The binder covers a patch of its target that runs from the lysine-bearing tip of one helix, across a small polar stretch, to an exposed tryptophan and isoleucine with positive charges beside them. The target is a TfoX/Sxy family DNA transformation protein from Undibacterium, or possibly one domain of it. Every structure and binding outcome here is computed, not measured.

Target sequence: MTHPEKLSGLGPKSLQMLAAIGITSTSAFLAADVYVLYAQLKARFPATSLNMLYAMIGAQENRHWITVKQERRTEILLKLDQMGLAPRK

The starting minibinder, 79 residues long: SYERRLRLFRYYYRRNPRRTLRVLIDFARRRGDAAAYDFAVDLLRNGGTGYPPETVFAAFFDDDDEEGQRAFIRRLAAA

The binder's third helix lays Ala34, Tyr37 and Asp38 near the target's Lys13, and Ala35 and Phe39 against its Trp65. Binder Asp33, Ala59 and Asp62 extend the interface. Each step makes two mutations in the running best binder, initially this one.

## Step 1: positions 34 and 42

Does predicted binding go up, go down or stay flat with alanine 34 to threonine and aspartate 42 to glutamate? Down. Thr34 gains a hydrogen bond to target Ser14, but binder Asp38 loses its packing and backbone hydrogen bond with target Lys13. The branched threonine may nudge the helix out of place, though position 42, which has no steady contact either way, could contribute.

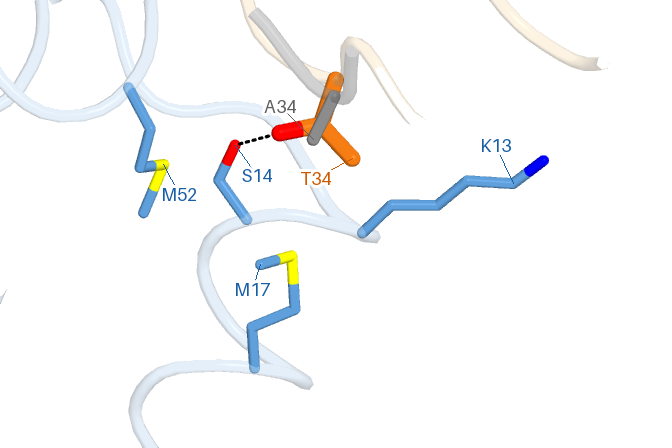
Alanine 34 to threonine, with the old side chain gray, the new one orange, and target Lys13, Ser14 and Met17 blue. Here and below, any dashes link polar atoms that lie close in one sampled model; the text counts only contacts that most of the models share.

## Step 2: positions 33 and 51

How should aspartate 33 to leucine with tyrosine 51 to valine rank against the running best? Far below it in predicted binding. From its loop, Asp33 hydrogen-bonds to target Ser49 and Asn51, which a leucine side chain cannot do. Tyr51, in another loop, only grazes target His64. The variant cannot be placed reliably on the target, so any explanation is an inference from the old contacts.

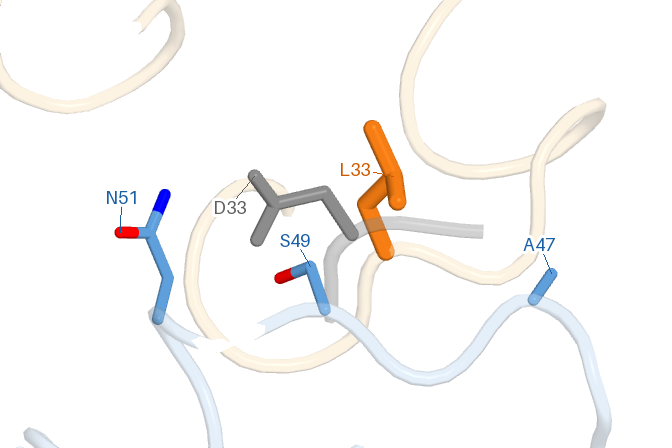
Aspartate 33 to leucine, beside target Ala47, Ser49 and Asn51.

## Step 3: positions 39 and 55

What's the verdict on phenylalanine 39 to leucine and threonine 55 to tryptophan? Unfavorable, with much weaker predicted binding. Phe39 rests against target His64, Trp65 and Ile66, a surface leucine may cover poorly. Thr55, in the fourth helix, brushes target Ile66 and Gln70, where tryptophan could be too bulky. The new contacts are uncertain.

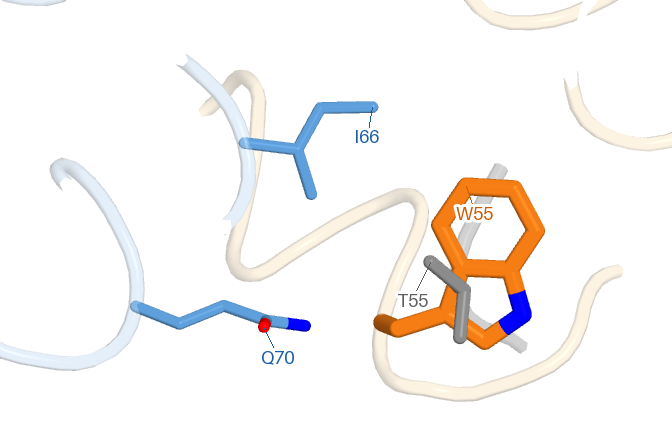
Threonine 55 to tryptophan, overlaid on the earlier design's pose near target Ile66 and Gln70.

## Step 4: positions 33 and 37

True or false: aspartate 33 to histidine with tyrosine 37 to glutamate would outperform the running best? False, it is predicted to underperform. Histidine can form hydrogen bonds, but its ring may meet target Ser49 and Asn51 at the wrong angle. Glutamate might suit target Lys13, which Tyr37 leans on, but there is no dependable pose to check.

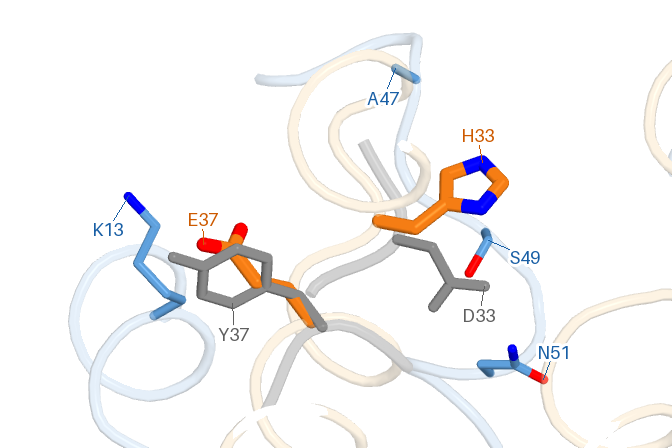
Aspartate 33 to histidine and tyrosine 37 to glutamate, with target Lys13, Ser49 and Asn51.

## Step 5: positions 35 and 59

Up, down or flat for alanine 35 to asparagine and alanine 59 to tyrosine? Predicted binding goes sharply down. Both alanines touch target Trp65, with Ala35 also against its Asn51 and Ala59, in the fourth helix, against its Ile66. Methyl groups let helices approach closely, so larger side chains may hold the proteins apart. No clear binding mode emerges.

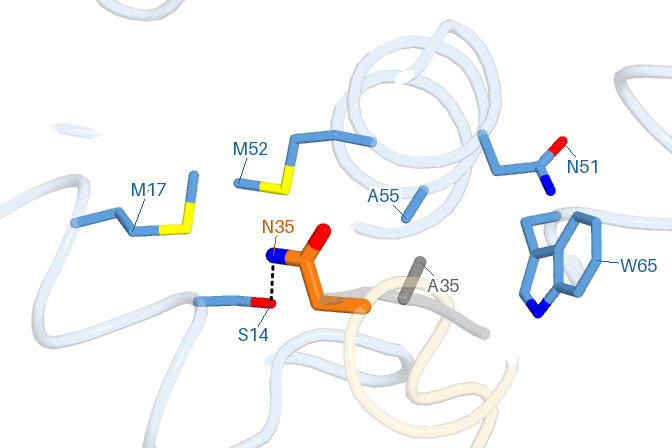
Alanine 35 to asparagine, near target Asn51, Met52 and Trp65.

## Step 6: positions 33 and 34

Where does aspartate 33 to tyrosine with alanine 34 to threonine rank? Far below the running best in modelled binding. Although the variant's placement is unresolved, tyrosine looks too long to reproduce the bonds to target Ser49 and Asn51. Threonine again adds bulk where Ala34 fits against target Lys13, Ser14 and Met17.

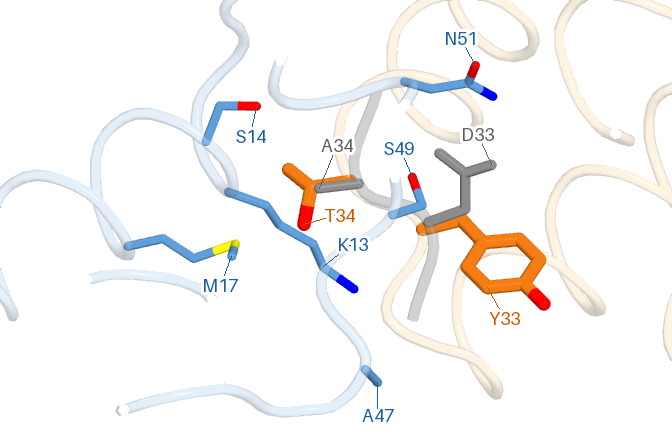
Aspartate 33 to tyrosine and alanine 34 to threonine, with target Ser14, Met17, Ser49 and Asn51.

## Step 7: positions 35 and 62

What's the verdict on alanine 35 to methionine and aspartate 62 to proline? Unfavorable: binding is expected to weaken. The loop residue Asp62 forms salt bridges with target Lys69 and Arg73, and proline has no charge to offer. Methionine may also crowd target Trp65, though the modelled complex is too uncertain to show it.

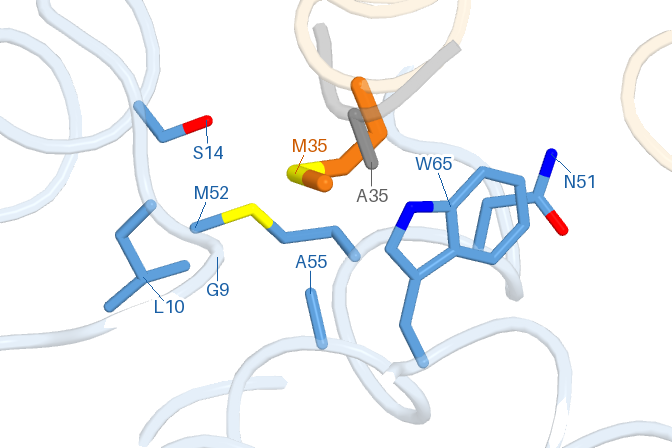
Alanine 35 to methionine, near target Asn51, Met52 and Trp65.

## Step 8: positions 33 and 62

True or false: aspartate 33 to threonine with aspartate 62 to glutamate would beat the running best? False, its predicted binding is far weaker. Threonine is polar but offers target Ser49 and Asn51 no carboxylate. Glutamate keeps the charge facing target Lys69 and Arg73 but lengthens its reach. No convincing pose survives, hinting that at least one site is very particular.

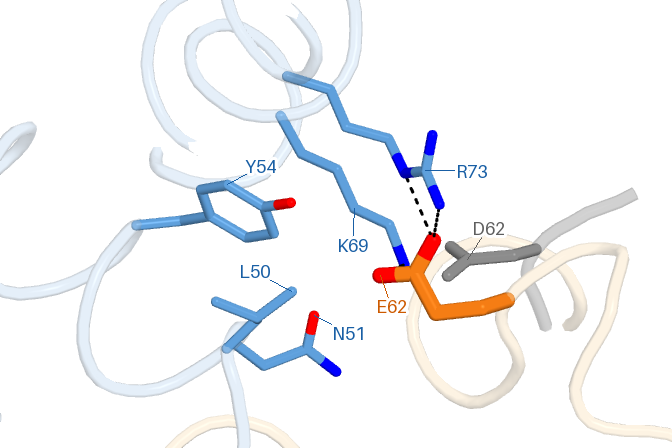
Aspartate 62 to glutamate, near target Lys69 and Arg73.

## Step 9: positions 31 and 59

Which way does predicted binding move with arginine 31 to proline and alanine 59 to leucine? Steeply down. Arg31 hardly reaches target Ala47, but proline could distort the binder's second helix. Leucine may overfill the space by target Trp65 and Ile66, pulling position 59's backbone from its hydrogen bond with target Lys69. Without a trustworthy pose, both ideas remain open.

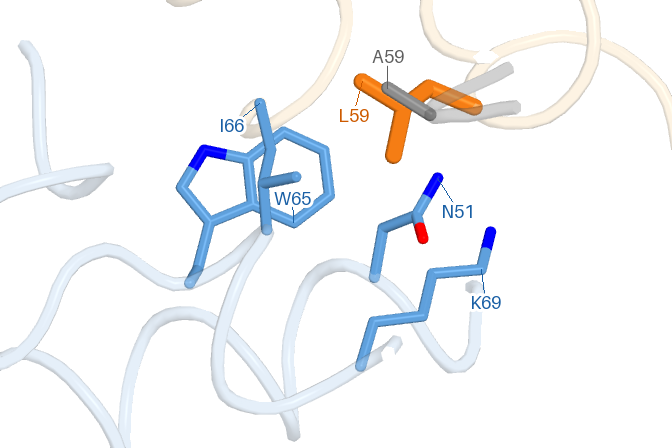
Alanine 59 to leucine, beside target Trp65, Ile66 and Lys69.

## Step 10: positions 33 and 35

How does aspartate 33 to leucine with alanine 35 to glycine compare with the running best? Its computed binding falls far below. Leucine again removes the partner for target Ser49 and Asn51, while glycine deletes the methyl against target Trp65 and may loosen the helix. Where this variant would sit is unclear.

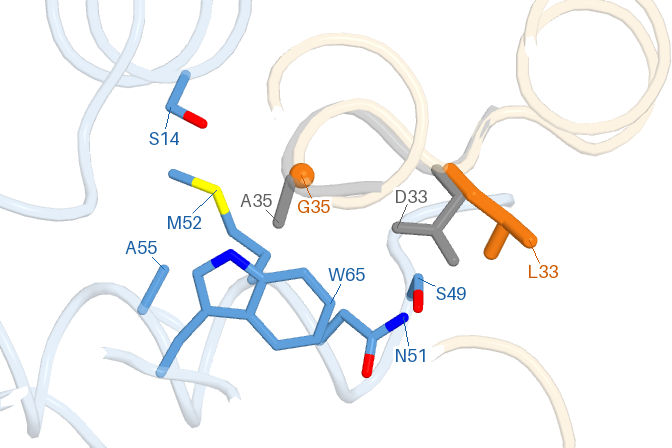
Aspartate 33 to leucine and alanine 35 to glycine, overlaid on the earlier design's pose with target Ser49, Asn51 and Trp65.

## Step 11: positions 38 and 64

What's the verdict on aspartate 38 to glutamine and aspartate 64 to tryptophan? Strongly unfavorable for predicted binding. Asp38 hydrogen-bonds to the backbone of target Lys13 and Ser14. Exposed amides at the start of a helix welcome negative charge, so neutral glutamine is probably a poor substitute. The loop residue Asp64 only skims target Arg73, and neither new side chain can be placed confidently.

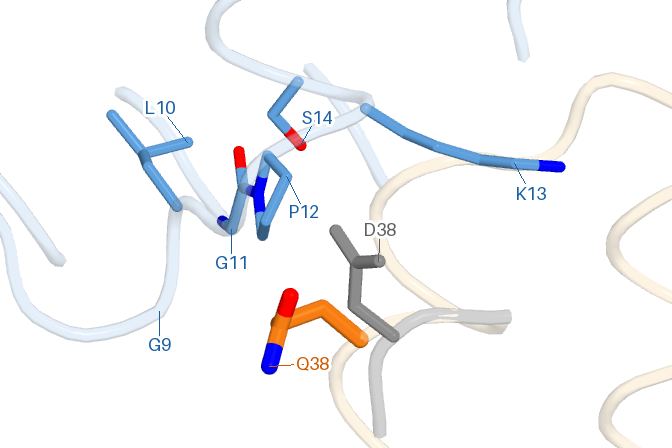
Aspartate 38 to glutamine, by target Gly11, Lys13 and Ser14.

## Step 12: positions 35 and 62 again

True or false: alanine 35 to methionine with aspartate 62 to methionine would outperform the running best? False, it is predicted to fall far short. As in step 7, bulk arrives by target Trp65 and the charge facing its Lys69 and Arg73 disappears. The drop is larger with methionine at 62 than with proline, which the uncertain poses cannot explain.

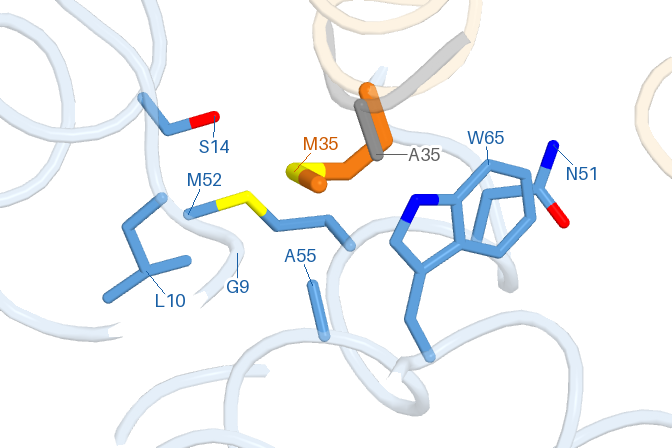
Alanine 35 to methionine, with target Ser14, Asn51 and Trp65.

## Step 13: positions 32 and 55

Up, down or flat for glycine 32 to glutamine and threonine 55 to glutamine? Predicted binding goes up. Both old residues make only glancing contact. Now Gln32, in the loop, rests on target Ala47, while Gln55 lies against target Ile66 and Gln70 and hydrogen-bonds to the latter. Glutamine's length and polar tip seem to bridge gaps at the rim. Either mutation could be responsible, and both join the running best.

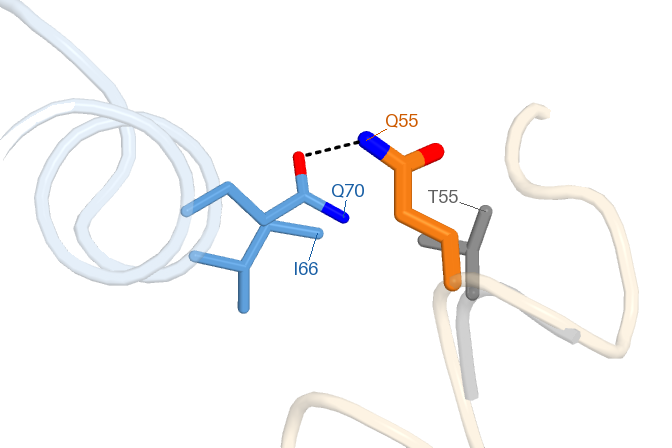
Threonine 55 to glutamine, beside target Ile66 and Gln70.

## Step 14: positions 16 and 46

How should asparagine 16 to aspartate with asparagine 46 to arginine rank against the new running best? About level in predicted binding. Neither position, one in a loop and one in the third helix, touches the target steadily before or after, which probably explains the tie. Neither mutation is kept.

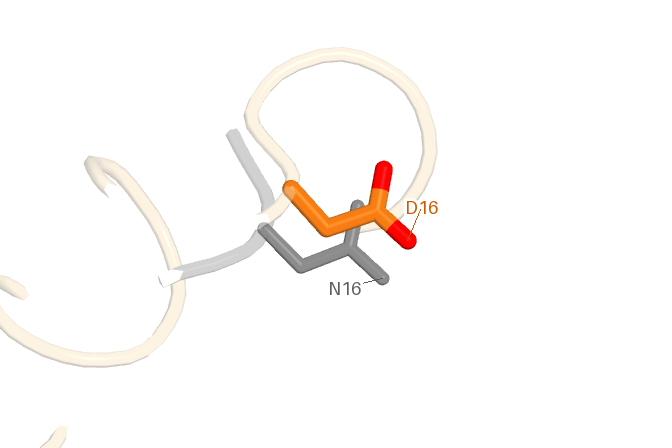
Asparagine 16 to aspartate, with no target residue close enough to draw.

## Step 15: positions 31 and 39

What's the verdict on arginine 31 to proline and phenylalanine 39 to aspartate? Unfavorable, with a large predicted loss of binding. Aspartate puts a small, water-loving group where an aromatic ring covered target Trp65 and Ile66, and proline may again disturb the second helix. No reliable pose is available to test either explanation.

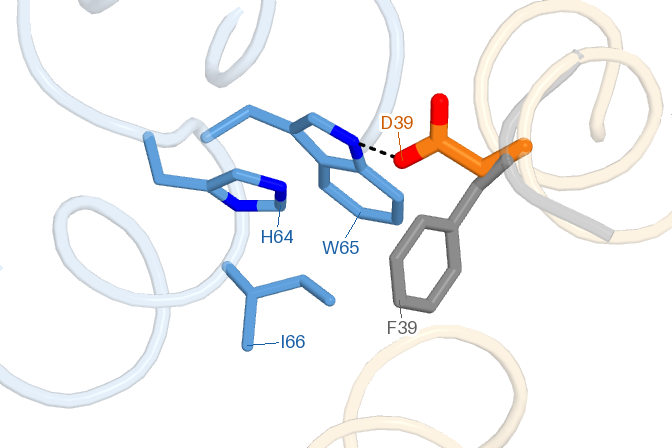
Phenylalanine 39 to aspartate, by target His64, Trp65 and Ile66.

## Step 16: positions 33 and 39

True or false: aspartate 33 to isoleucine with phenylalanine 39 to glutamate would beat the running best? False, it is expected to bind far more weakly. The new contacts are unresolved, but the chemistry looks reversed: a greasy side chain for the target's polar Ser49 and Asn51, and a charge for its hydrophobic Trp65 and Ile66.

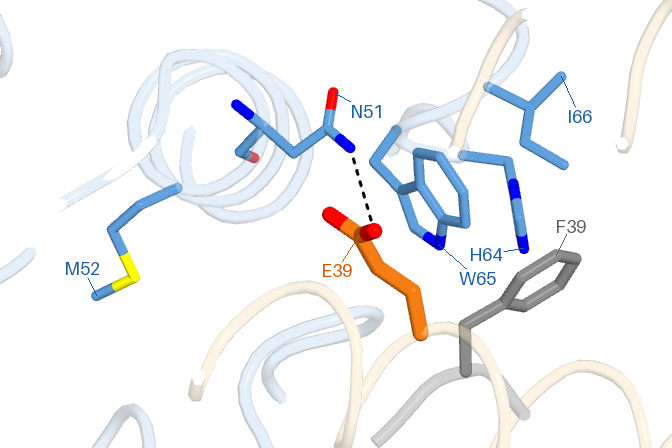
Phenylalanine 39 to glutamate, near target His64, Trp65 and Ile66.

## Step 17: positions 38 and 58

Does predicted binding rise, fall or hold with aspartate 38 to tyrosine and alanine 58 to leucine? It falls a long way. In the running best, Asp38 hydrogen-bonds to the backbone of target Gly11, Lys13 and Ser14, and to that serine's side chain. Tyrosine is unlikely to fit this nest. Leucine might also disturb the backbone hydrogen bond from Ala58, in the fourth helix, to target Lys69, though the variant's placement is uncertain.

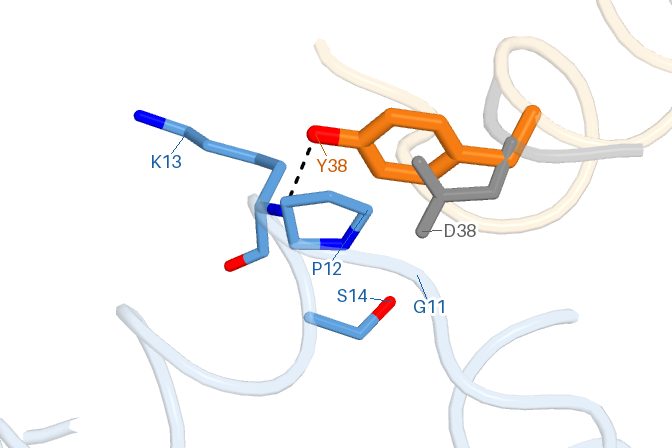
Aspartate 38 to tyrosine, by target Gly11, Pro12, Lys13 and Ser14.

## Step 18: positions 16 and 37

Where does asparagine 16 to aspartate with tyrosine 37 to aspartate rank? Above the running best in predicted binding. Where Tyr37 simply leaned on target Lys13, Asp37 forms a salt bridge, although binder Arg29 now brings a like charge near that lysine. Position 16 still makes no steady contact, so the bridge is a plausible explanation, but neither mutation is tested alone. Both are carried forward.

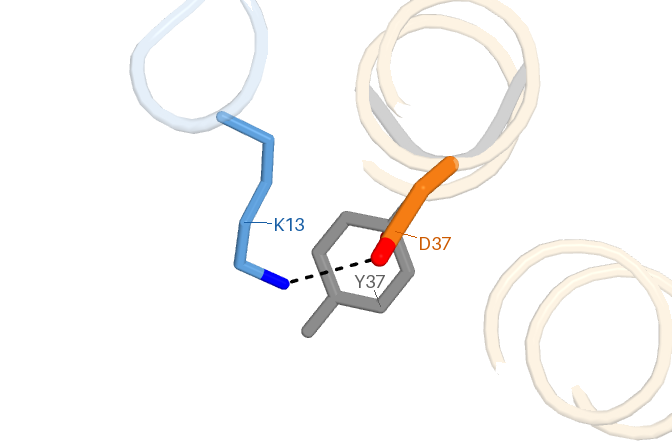
Tyrosine 37 to aspartate, beside target Lys13.

## What this target wants

The best design overall: SYERRLRLFRYYYRRDPRRTLRVLIDFARRRQDAAADDFAVDLLRNGGTGYPPEQVFAAFFDDDDEEGQRAFIRRLAAA

It carries asparagine 16 to aspartate, glycine 32 to glutamine, tyrosine 37 to aspartate and threonine 55 to glutamine. Its predicted binding is far better than the starting design's, and its interface is modelled with confidence.

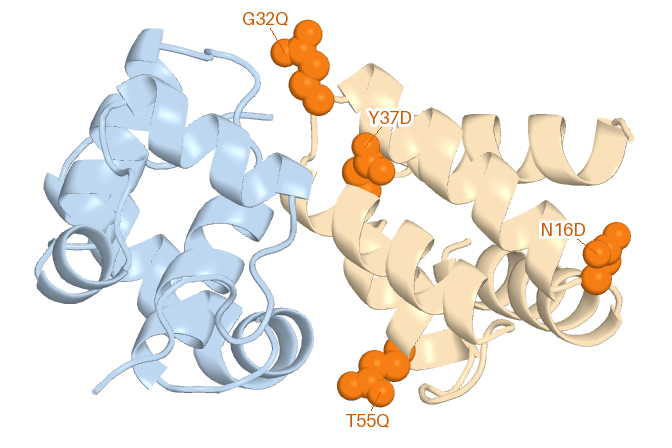
The final complex, with the target pale blue, the binder pale orange, and side chains that differ from the start as orange spheres.

Because the mutations come in pairs, lessons about single positions are inferences. The predictions favor three aspartate anchors on the binder: Asp33 for target Ser49 and Asn51, Asp38 for the helix tip at target Lys13 and Ser14, and Asp62 for target Lys69 and Arg73. They favor aromatic Phe39 over target Trp65 and Ile66, with small alanines at binder positions 34, 35 and 59, where the proteins come close.

At the rim, the predictions favor glutamines at binder positions 32 and 55, and aspartate at 37 facing target Lys13. They disfavor variants that enlarge the close-packed alanines, replace an anchoring aspartate, trade Phe39 for something smaller or charged, or put proline in the second helix.